# Designing a minibinder against an Escherichia coli GAF domain

The target was the GAF domain from the phosphoenolpyruvate-dependent phosphotransferase system of Escherichia coli.

Target sequence: MLTRLREIVEKVASAPRLNEALNILVTDICLAMDTEVCSVYLADHDRRCYYLMATRGLKKPRGRTVTLAFDEGIVGLVGRLAEPINLADAQKHPSFKYIPSVKEERFRAFLGVPIIQRRQLLGVLVV

Starting binder sequence: MLEEEWEEAKPAIRKFLKTLEKTDDVEEIQDKAFEIVEENEDNTVLQIIISLLLMLLPILSKQ

Predicted starting complex, target first:
């Protein structure tokens, strides 16, 4: 029953670097949820921004750090509300923010889920 | 910095894997994940990894 989860965890635990572990997770989350895109953002509370740590479906960063401010875009809204946001057409949402550096092109559906542990916002998962 | 946290996180993730190898009980797996997070409260990387795995757990348990 949970054979796929065991396989995912085995791959993650064997990854030599963090970005490789996160790339495994976004890939397998995409597959499990049947989505086109999956991205993980980590919150930096000192700088009040999110860092795009891993993505499947968006254009790969070329060694550049992609950031979003806490008040920027739908990702920022997910973090401020600390609640999932599910949109059928994210481009029509008032908080939509186009991020040219990742060429977040014509993705219409958006599901953002806050990553919270011990009542602390750690990041945002976008599918 | 983050890679140092990742090196410290790997043993905890393997501990979680051992639980997954022993049981299919979703509640037992969730309890172990929370235990690991509690034991490693200073490791943000581990908490993110465990949180993502916890999000996958209910999805994959239905298949």

All structures and changes in binding described here were computed, not measured.

The first candidate made the binder replacements p.Glu7Gln, p.Glu41Pro and p.Leu52Met. Glu7 had grazed target Pro16, Glu41 had formed a salt bridge with target Arg118, and Leu52 had rested against target Leu25, Val40 and Leu125. This variant was predicted to be a slightly stronger binder than the start and became the reference, the design on which further candidates were built. Gln7 hydrogen-bonded to the target's Pro16 backbone, Pro41 touched Arg118 without the bridge, and Met52 also reached target Ile29. Flexible methionine may suit that hydrophobic patch, though the three effects were not separated.

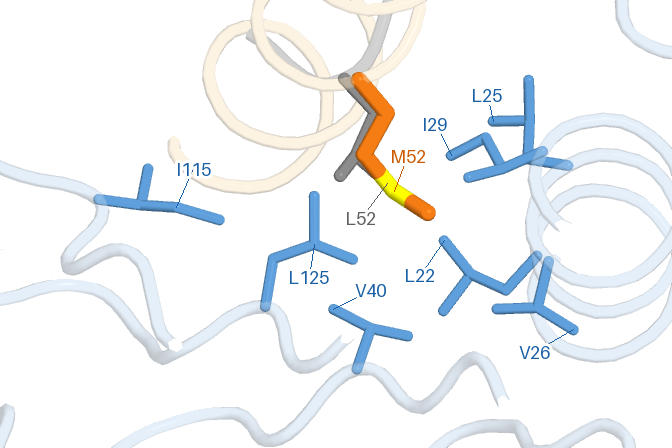
Binder p.Leu52Met is shown with the old side chain in gray, the new in orange, and target residues including Leu25, Ile29 and Val40 in blue. The close-ups each come from a single predicted structure, whose polar contacts are dashed; the text counts only contacts that most of the models share.

Next came p.Met52Leu, p.Leu56Tyr and p.Ser61Tyr, all in the binder's third helix. Met52 had occupied the patch around target Leu25, Leu56 had touched target Leu5, Ile8 and Ile29, and Ser61 had brushed target Leu2. Introducing them decreased predicted affinity. Leu52 lost Ile29, Tyr56 extended to target Asp28 and Ala32, and Tyr61 lay against Leu2. A bulky, partly polar tyrosine may have fitted poorly in the hydrophobic space around position 56.

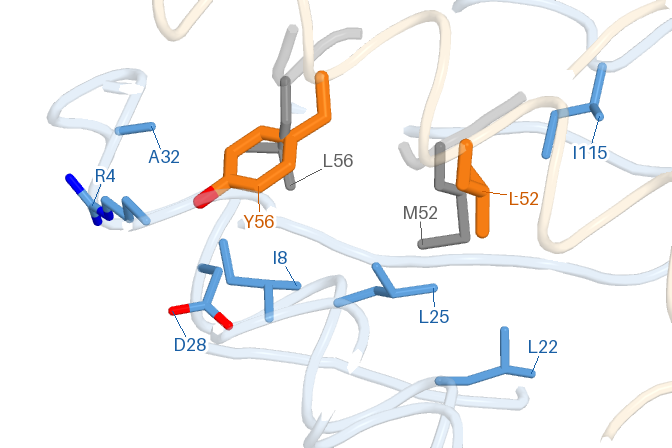
Binder p.Leu56Tyr and p.Met52Leu are shown with target Ile8, Leu25, Asp28 and Ala32.

The third candidate combined p.Thr44Lys, p.Met52Leu and p.Ser61Ala, at positions facing target Leu122, the Leu25 patch and Leu2, respectively. Modelled binding was preserved, and the reference stayed. All three new side chains kept their predecessors' partners, which probably explains the tie.

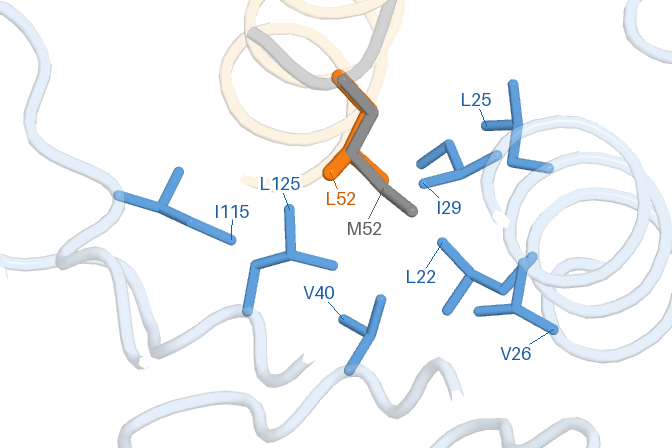
Binder p.Met52Leu is shown among target Leu25, Ile29, Val40 and Leu125.

The replacements p.Trp6Phe, p.Leu17Asp and p.Pro41Asp followed. In the binder's first helix, Trp6 had contacted target Val12, Ala15, Arg17, Leu18 and Ala21, hydrogen-bonding to the Ala15 backbone, while Leu17 had touched target Arg6, Val9 and Glu10. Pro41 had met target Arg118. The variant's predicted binding was about the same as the reference's. Phe6 lost Val12 and the hydrogen bond. Asp17 and Asp41 formed salt bridges to Arg6 and Arg118, but Asp17 sat near the like-charged Glu10. Gains and losses may have cancelled.

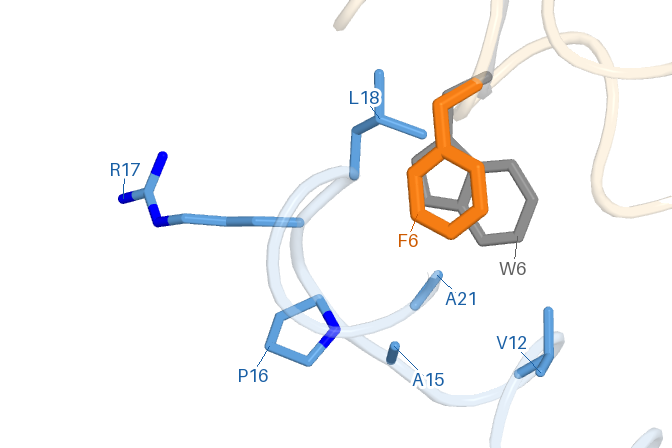
Binder p.Trp6Phe is shown beside target Val12, Ala15, Arg17 and Leu18.

Another candidate paired p.Met52Ile, in the patch around target Leu25, with p.Ser61Lys, at the fringe of target Leu2. Introducing the pair left computed affinity essentially unchanged. Ile52 traded target Ile29 and Leu125 for Ile115, and Lys61 leaned on Leu2. The patch seemed to accept several hydrophobic shapes of similar size.

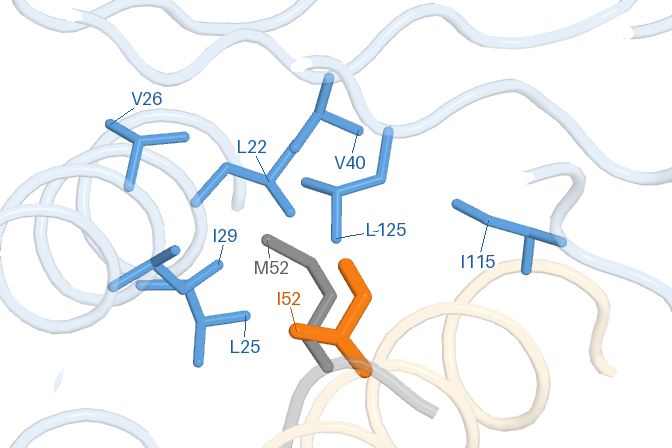
Binder p.Met52Ile is shown with target Leu25, Ile29, Val40 and Ile115.

Then came p.Asp24Val, p.Val45Glu and p.Gln47Tyr. Asp24, in a binder loop, had formed a salt bridge with target Arg6, Val45 had touched target Leu18, and Gln47 had met target Gln117 and Leu122. Predicted binding was slightly impaired. Val24 exchanged the bridge for contact with target Leu2, Glu45 stayed against Leu18, and Tyr47 hydrogen-bonded to the target's Ile116 backbone. Losing a charge pair and placing a carboxylate against leucine may have outweighed that bond.

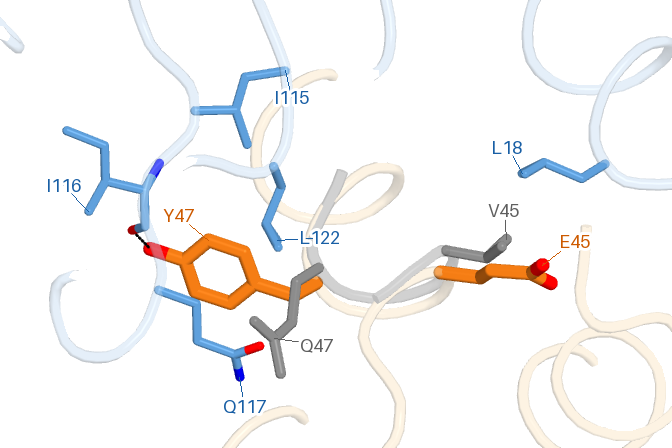
Binder p.Gln47Tyr and p.Val45Glu are shown with target Leu18, Ile116 and Gln117.

The seventh candidate carried p.Trp6Leu, p.Leu17Gln and p.Met55Leu. Trp6 had held the target's Ala15 loop, Leu17 had spanned target Arg6, Val9 and Glu10, and Met55 had touched target Leu125. This variant was expected to bind about as well as the reference. Leu6 kept only target Arg17 and Leu18, Gln17 kept only Val9, and Leu55 shifted to target Ile29. These sparser contacts did not explain the tie, although a new salt bridge from binder Glu38 to target Arg118 may have compensated.

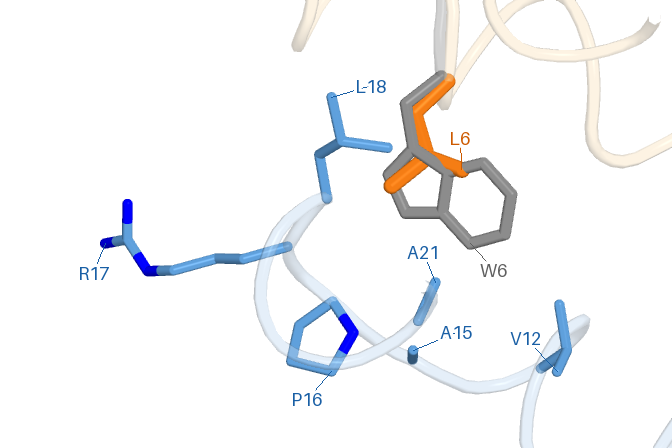
Binder p.Trp6Leu is shown near target Ala15, Arg17 and Leu18.

The pair p.Met52Leu and p.Lys62Asn altered the residue in the target's Leu25 patch and a tail residue with no lasting target partner. Introducing them left predicted affinity about where it was. Leu52 lost target Ile29, and Asn62 remained unengaged, suggesting that methionine offered little over leucine at position 52.

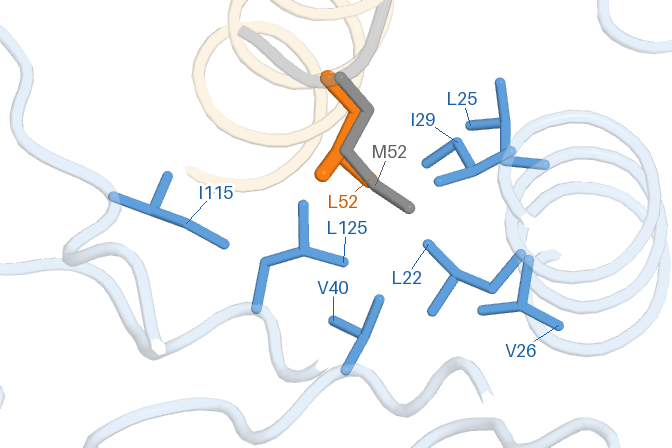
Binder p.Met52Leu is shown against target Leu25, Ile29, Val40 and Leu125.

Next were p.Val37Ile and p.Leu60Phe. Val37, in the binder's second helix, had only skimmed target Gln117, while Leu60, late in the third, had touched target Arg4 and Leu5. Computed binding improved, and this candidate became the reference. Ile37 settled against target Gln117 and Arg118, and Phe60 added target Ile8 and Ala32. Binder Glu38 also formed a salt bridge with Arg118, and binder Ser51 a hydrogen bond with Gln117. Either larger side chain, or both, plausibly filled spare room.

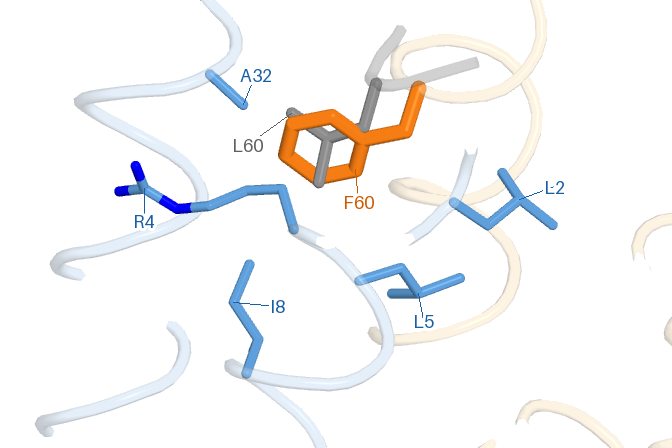
Binder p.Leu60Phe is shown with target Arg4, Leu5, Ile8 and Ala32.

The tenth candidate made p.Leu20Val and p.Ile48Val. Leu20 had contacted target Leu5, Arg6 and Val9, and Ile48 had contacted target Leu42 and Leu122. The variant was predicted to bind much like the reference. Val20 lost Val9 but kept the rest, and Val48 retained its partners, so modest trimming appeared tolerable.

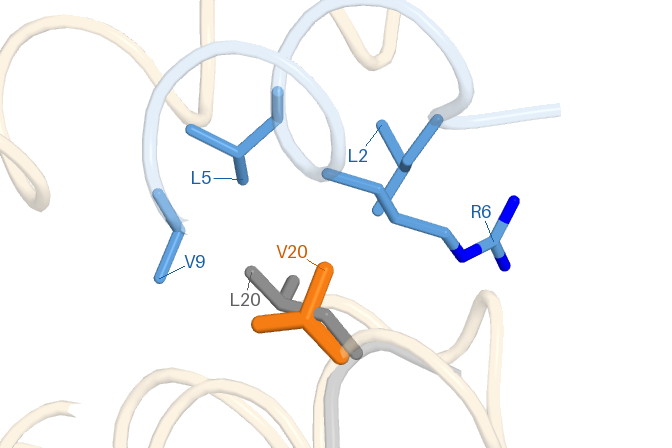
Binder p.Leu20Val is shown beside target Leu5, Arg6 and Val9.

The replacements p.Ile13Phe and p.Met55Trp came next. Ile13 had rested on target Ala13, and Met55 had lightly touched target Val113, Ile115 and Leu125. Introducing the two rings decreased modelled affinity. Phe13 added target Val9 and Val12, and Trp55 met target Ile29, Met33, Leu125 and Val127. However, binder Arg14, Phe16 and Leu17 each lost contact with a partner, hinting that one or both rings displaced the first helix.

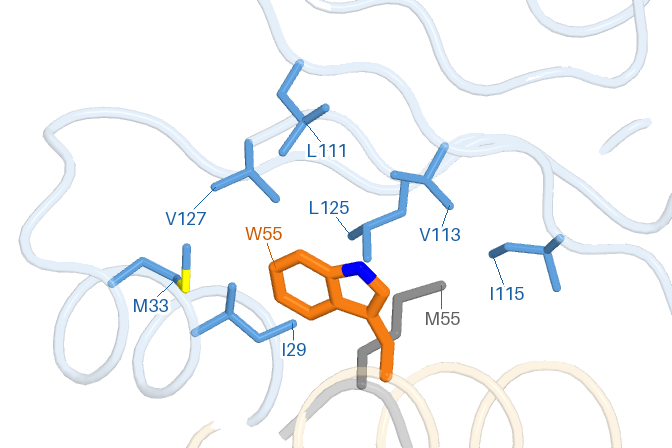
Binder p.Met55Trp is shown among target Ile29, Met33, Leu125 and Val127.

Another candidate joined p.Ile37Thr, p.Pro41Gln and p.Ile48Tyr. Ile37 and Pro41 had both lain against target Arg118, and Ile48 against target Leu42 and Leu122. Predicted binding was impaired. Thr37 swapped its packing for a backbone hydrogen bond to Arg118, which Gln41 still touched. Tyr48 reached target Leu22, Val40, Ile115 and the Tyr41 backbone, while binder Met52 lost target Leu25 and Ile29. The tyrosine may have crowded its neighbor out of place.

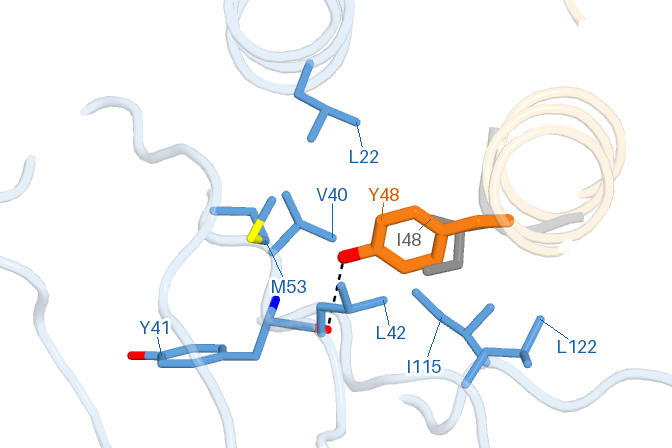
Binder p.Ile48Tyr is shown with target Leu22, Val40, Tyr41 and Leu42.

Then came p.Trp6Tyr, p.Phe34Gln and p.Gln47His. Trp6 had hydrogen-bonded to the target's Ala15 backbone, while Phe34 and Gln47 had made glancing contact with target Gln117. This variant was a weaker predicted binder than the reference. Tyr6 bonded to the backbones of target Val12 and Ala15, and His47 to Gln117, but Gln34 found no stable partner and binder Ile37 lost target Gln117 and Arg118. Removing Phe34 may have loosened that region.

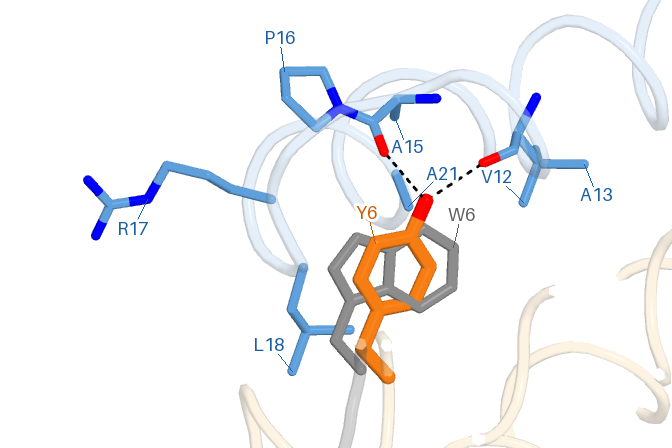
Binder p.Trp6Tyr is shown near target Val12, Ala15, Arg17 and Leu18.

The following candidate combined p.Trp6Tyr, at the target's Ala15 loop, with p.Met52Leu, where methionine had touched target Leu25, Ile29 and Val40. Introducing them left expected affinity essentially unchanged. Tyr6 repeated its backbone bonds, and Leu52 traded target Leu25 for Leu125. Tyrosine thus looked acceptable, pointing to position 34 or 47 as the source of the previous decline.

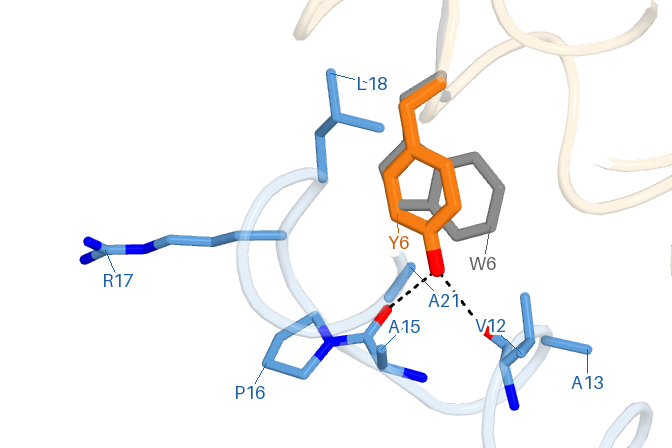
Binder p.Trp6Tyr is shown with target Val12, Ala15, Leu18 and Ala21.

Next were p.Asp24Leu, p.Ile48Phe and p.Ser51Gln. Asp24 had paired with target Arg6, Ile48 had touched target Leu42 and Leu122, and Ser51 had hydrogen-bonded to target Gln117. Computed binding was impaired. Gln51 kept that bond, but Leu24 gave up the salt bridge for target Leu2. Phe48 spread onto target Val40, Ile115 and Gly123, as binder Met52 and Leu53 lost target Ile29 and Leu25, respectively. Crowding at position 48, the missing charge, or both could have been responsible.

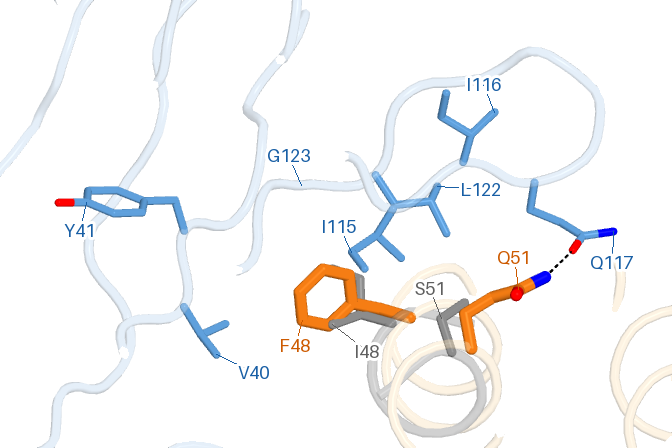
Binder p.Ile48Phe and p.Ser51Gln are shown with target Val40, Ile115, Gln117 and Leu122.

The pair p.Leu17Glu and p.Asp24Trp changed two partners of target Arg6, one that had lain against it and one that had matched its charge. The variant was predicted to bind more weakly than the reference. Glu17 formed its own salt bridge to Arg6, while Trp24 touched target Met1 instead. Since aspartate and glutamine at position 17 had appeared in ties, replacing Asp24 seemed the likelier cost.

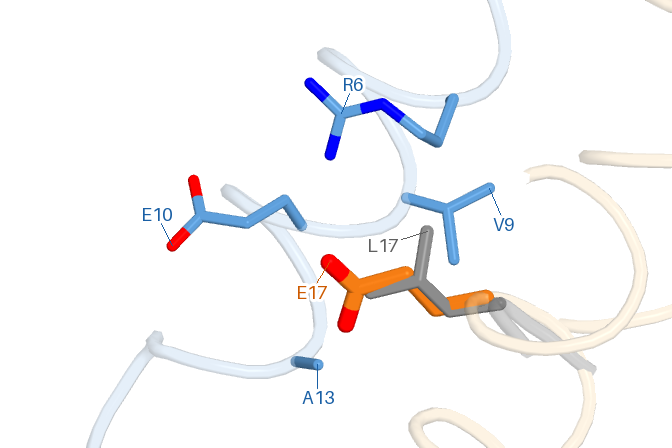
Binder p.Leu17Glu is shown beside target Arg6, Val9 and Glu10.

Another candidate carried p.Pro41Glu, p.Ser51Ala and p.Phe60Leu. Pro41 had touched target Arg118, Ser51 had bonded to target Gln117, and Phe60 had spanned target Arg4, Leu5, Ile8 and Ala32. Introducing these decreased predicted affinity. Glu41 regained its salt bridge, but Ala51 lacked the hydrogen-bonding hydroxyl and Leu60 fell short of Ile8 and Ala32. The bridge apparently could not offset those losses.

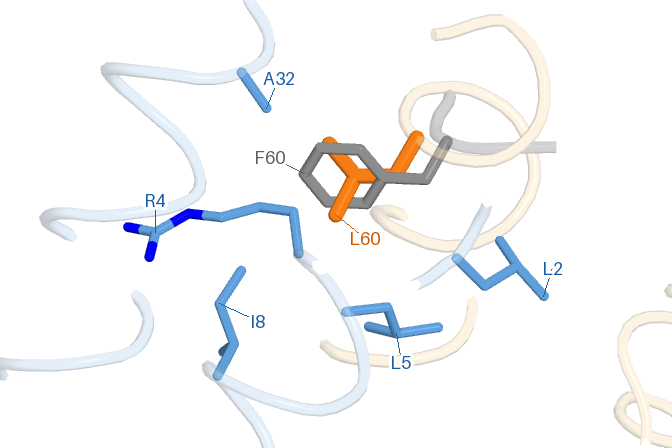
Binder p.Phe60Leu is shown with target Arg4, Leu5, Ile8 and Ala32.

The replacements p.Trp6Tyr, p.Glu38Asp and p.Met55Phe followed. Trp6 had held the target's Ala15 loop, Glu38 had paired with target Arg118, and Met55 had brushed target Val113, Ile115 and Leu125. Modelled binding improved, making this the reference. Tyr6 again bonded to the target's Val12 and Ala15 backbones, the shorter Asp38 lost the salt bridge, and Phe55 nestled against target Ile29, Met33, Leu125 and Val127. Phe55 was a plausible contributor, reaching the same partners as tryptophan with less bulk, but it was never tested alone.

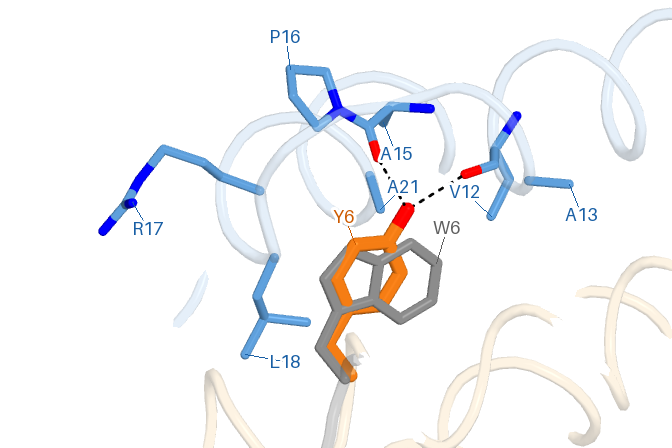
Binder p.Trp6Tyr is shown against target Val12, Ala15, Arg17 and Leu18.

That candidate was the best overall, with a confidently modelled interface and far better predicted binding than the start. It carried p.Trp6Tyr, p.Glu7Gln, p.Val37Ile, p.Glu38Asp, p.Glu41Pro, p.Leu52Met, p.Met55Phe and p.Leu60Phe.

Final binder sequence: MLEEEYQEAKPAIRKFLKTLEKTDDVEEIQDKAFEIIDENPDNTVLQIIISMLLFLLPIFSKQ

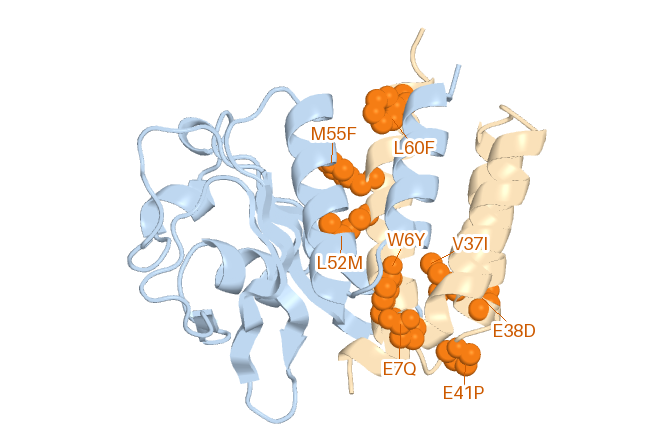
The final complex is shown with the target in pale blue, the binder in pale orange, and side chains that differ from the start as orange spheres.

Overall, the predictions favored a hydrophobic third helix with each side chain sized to its site. Phenylalanine at binder positions 55 and 60 accompanied the clearest gains, facing target Ile29 and Met33, and Ile8 and Ala32, respectively. Position 52 accepted methionine, leucine or isoleucine, position 48 accepted isoleucine or valine, and position 56 kept leucine. Around this core, the favored binder placed Asp24 against target Arg6, Ser51 against target Gln117, and Ile37 and Pro41 against target Arg118. Its Tyr6 and Gln7 hydrogen-bonded to the target's backbone, although position 6 tolerated several side chains.

Candidates were predicted to fare worse when they included aromatic rings at binder positions 13, 48 or 56, tryptophan at 55, or a hydrophobic residue in place of Asp24. Those replacements always came with others, so each warning remains an inference. New salt bridges did not reliably help, and added bulk was generally disfavored when neighboring residues lost their own hold on the target.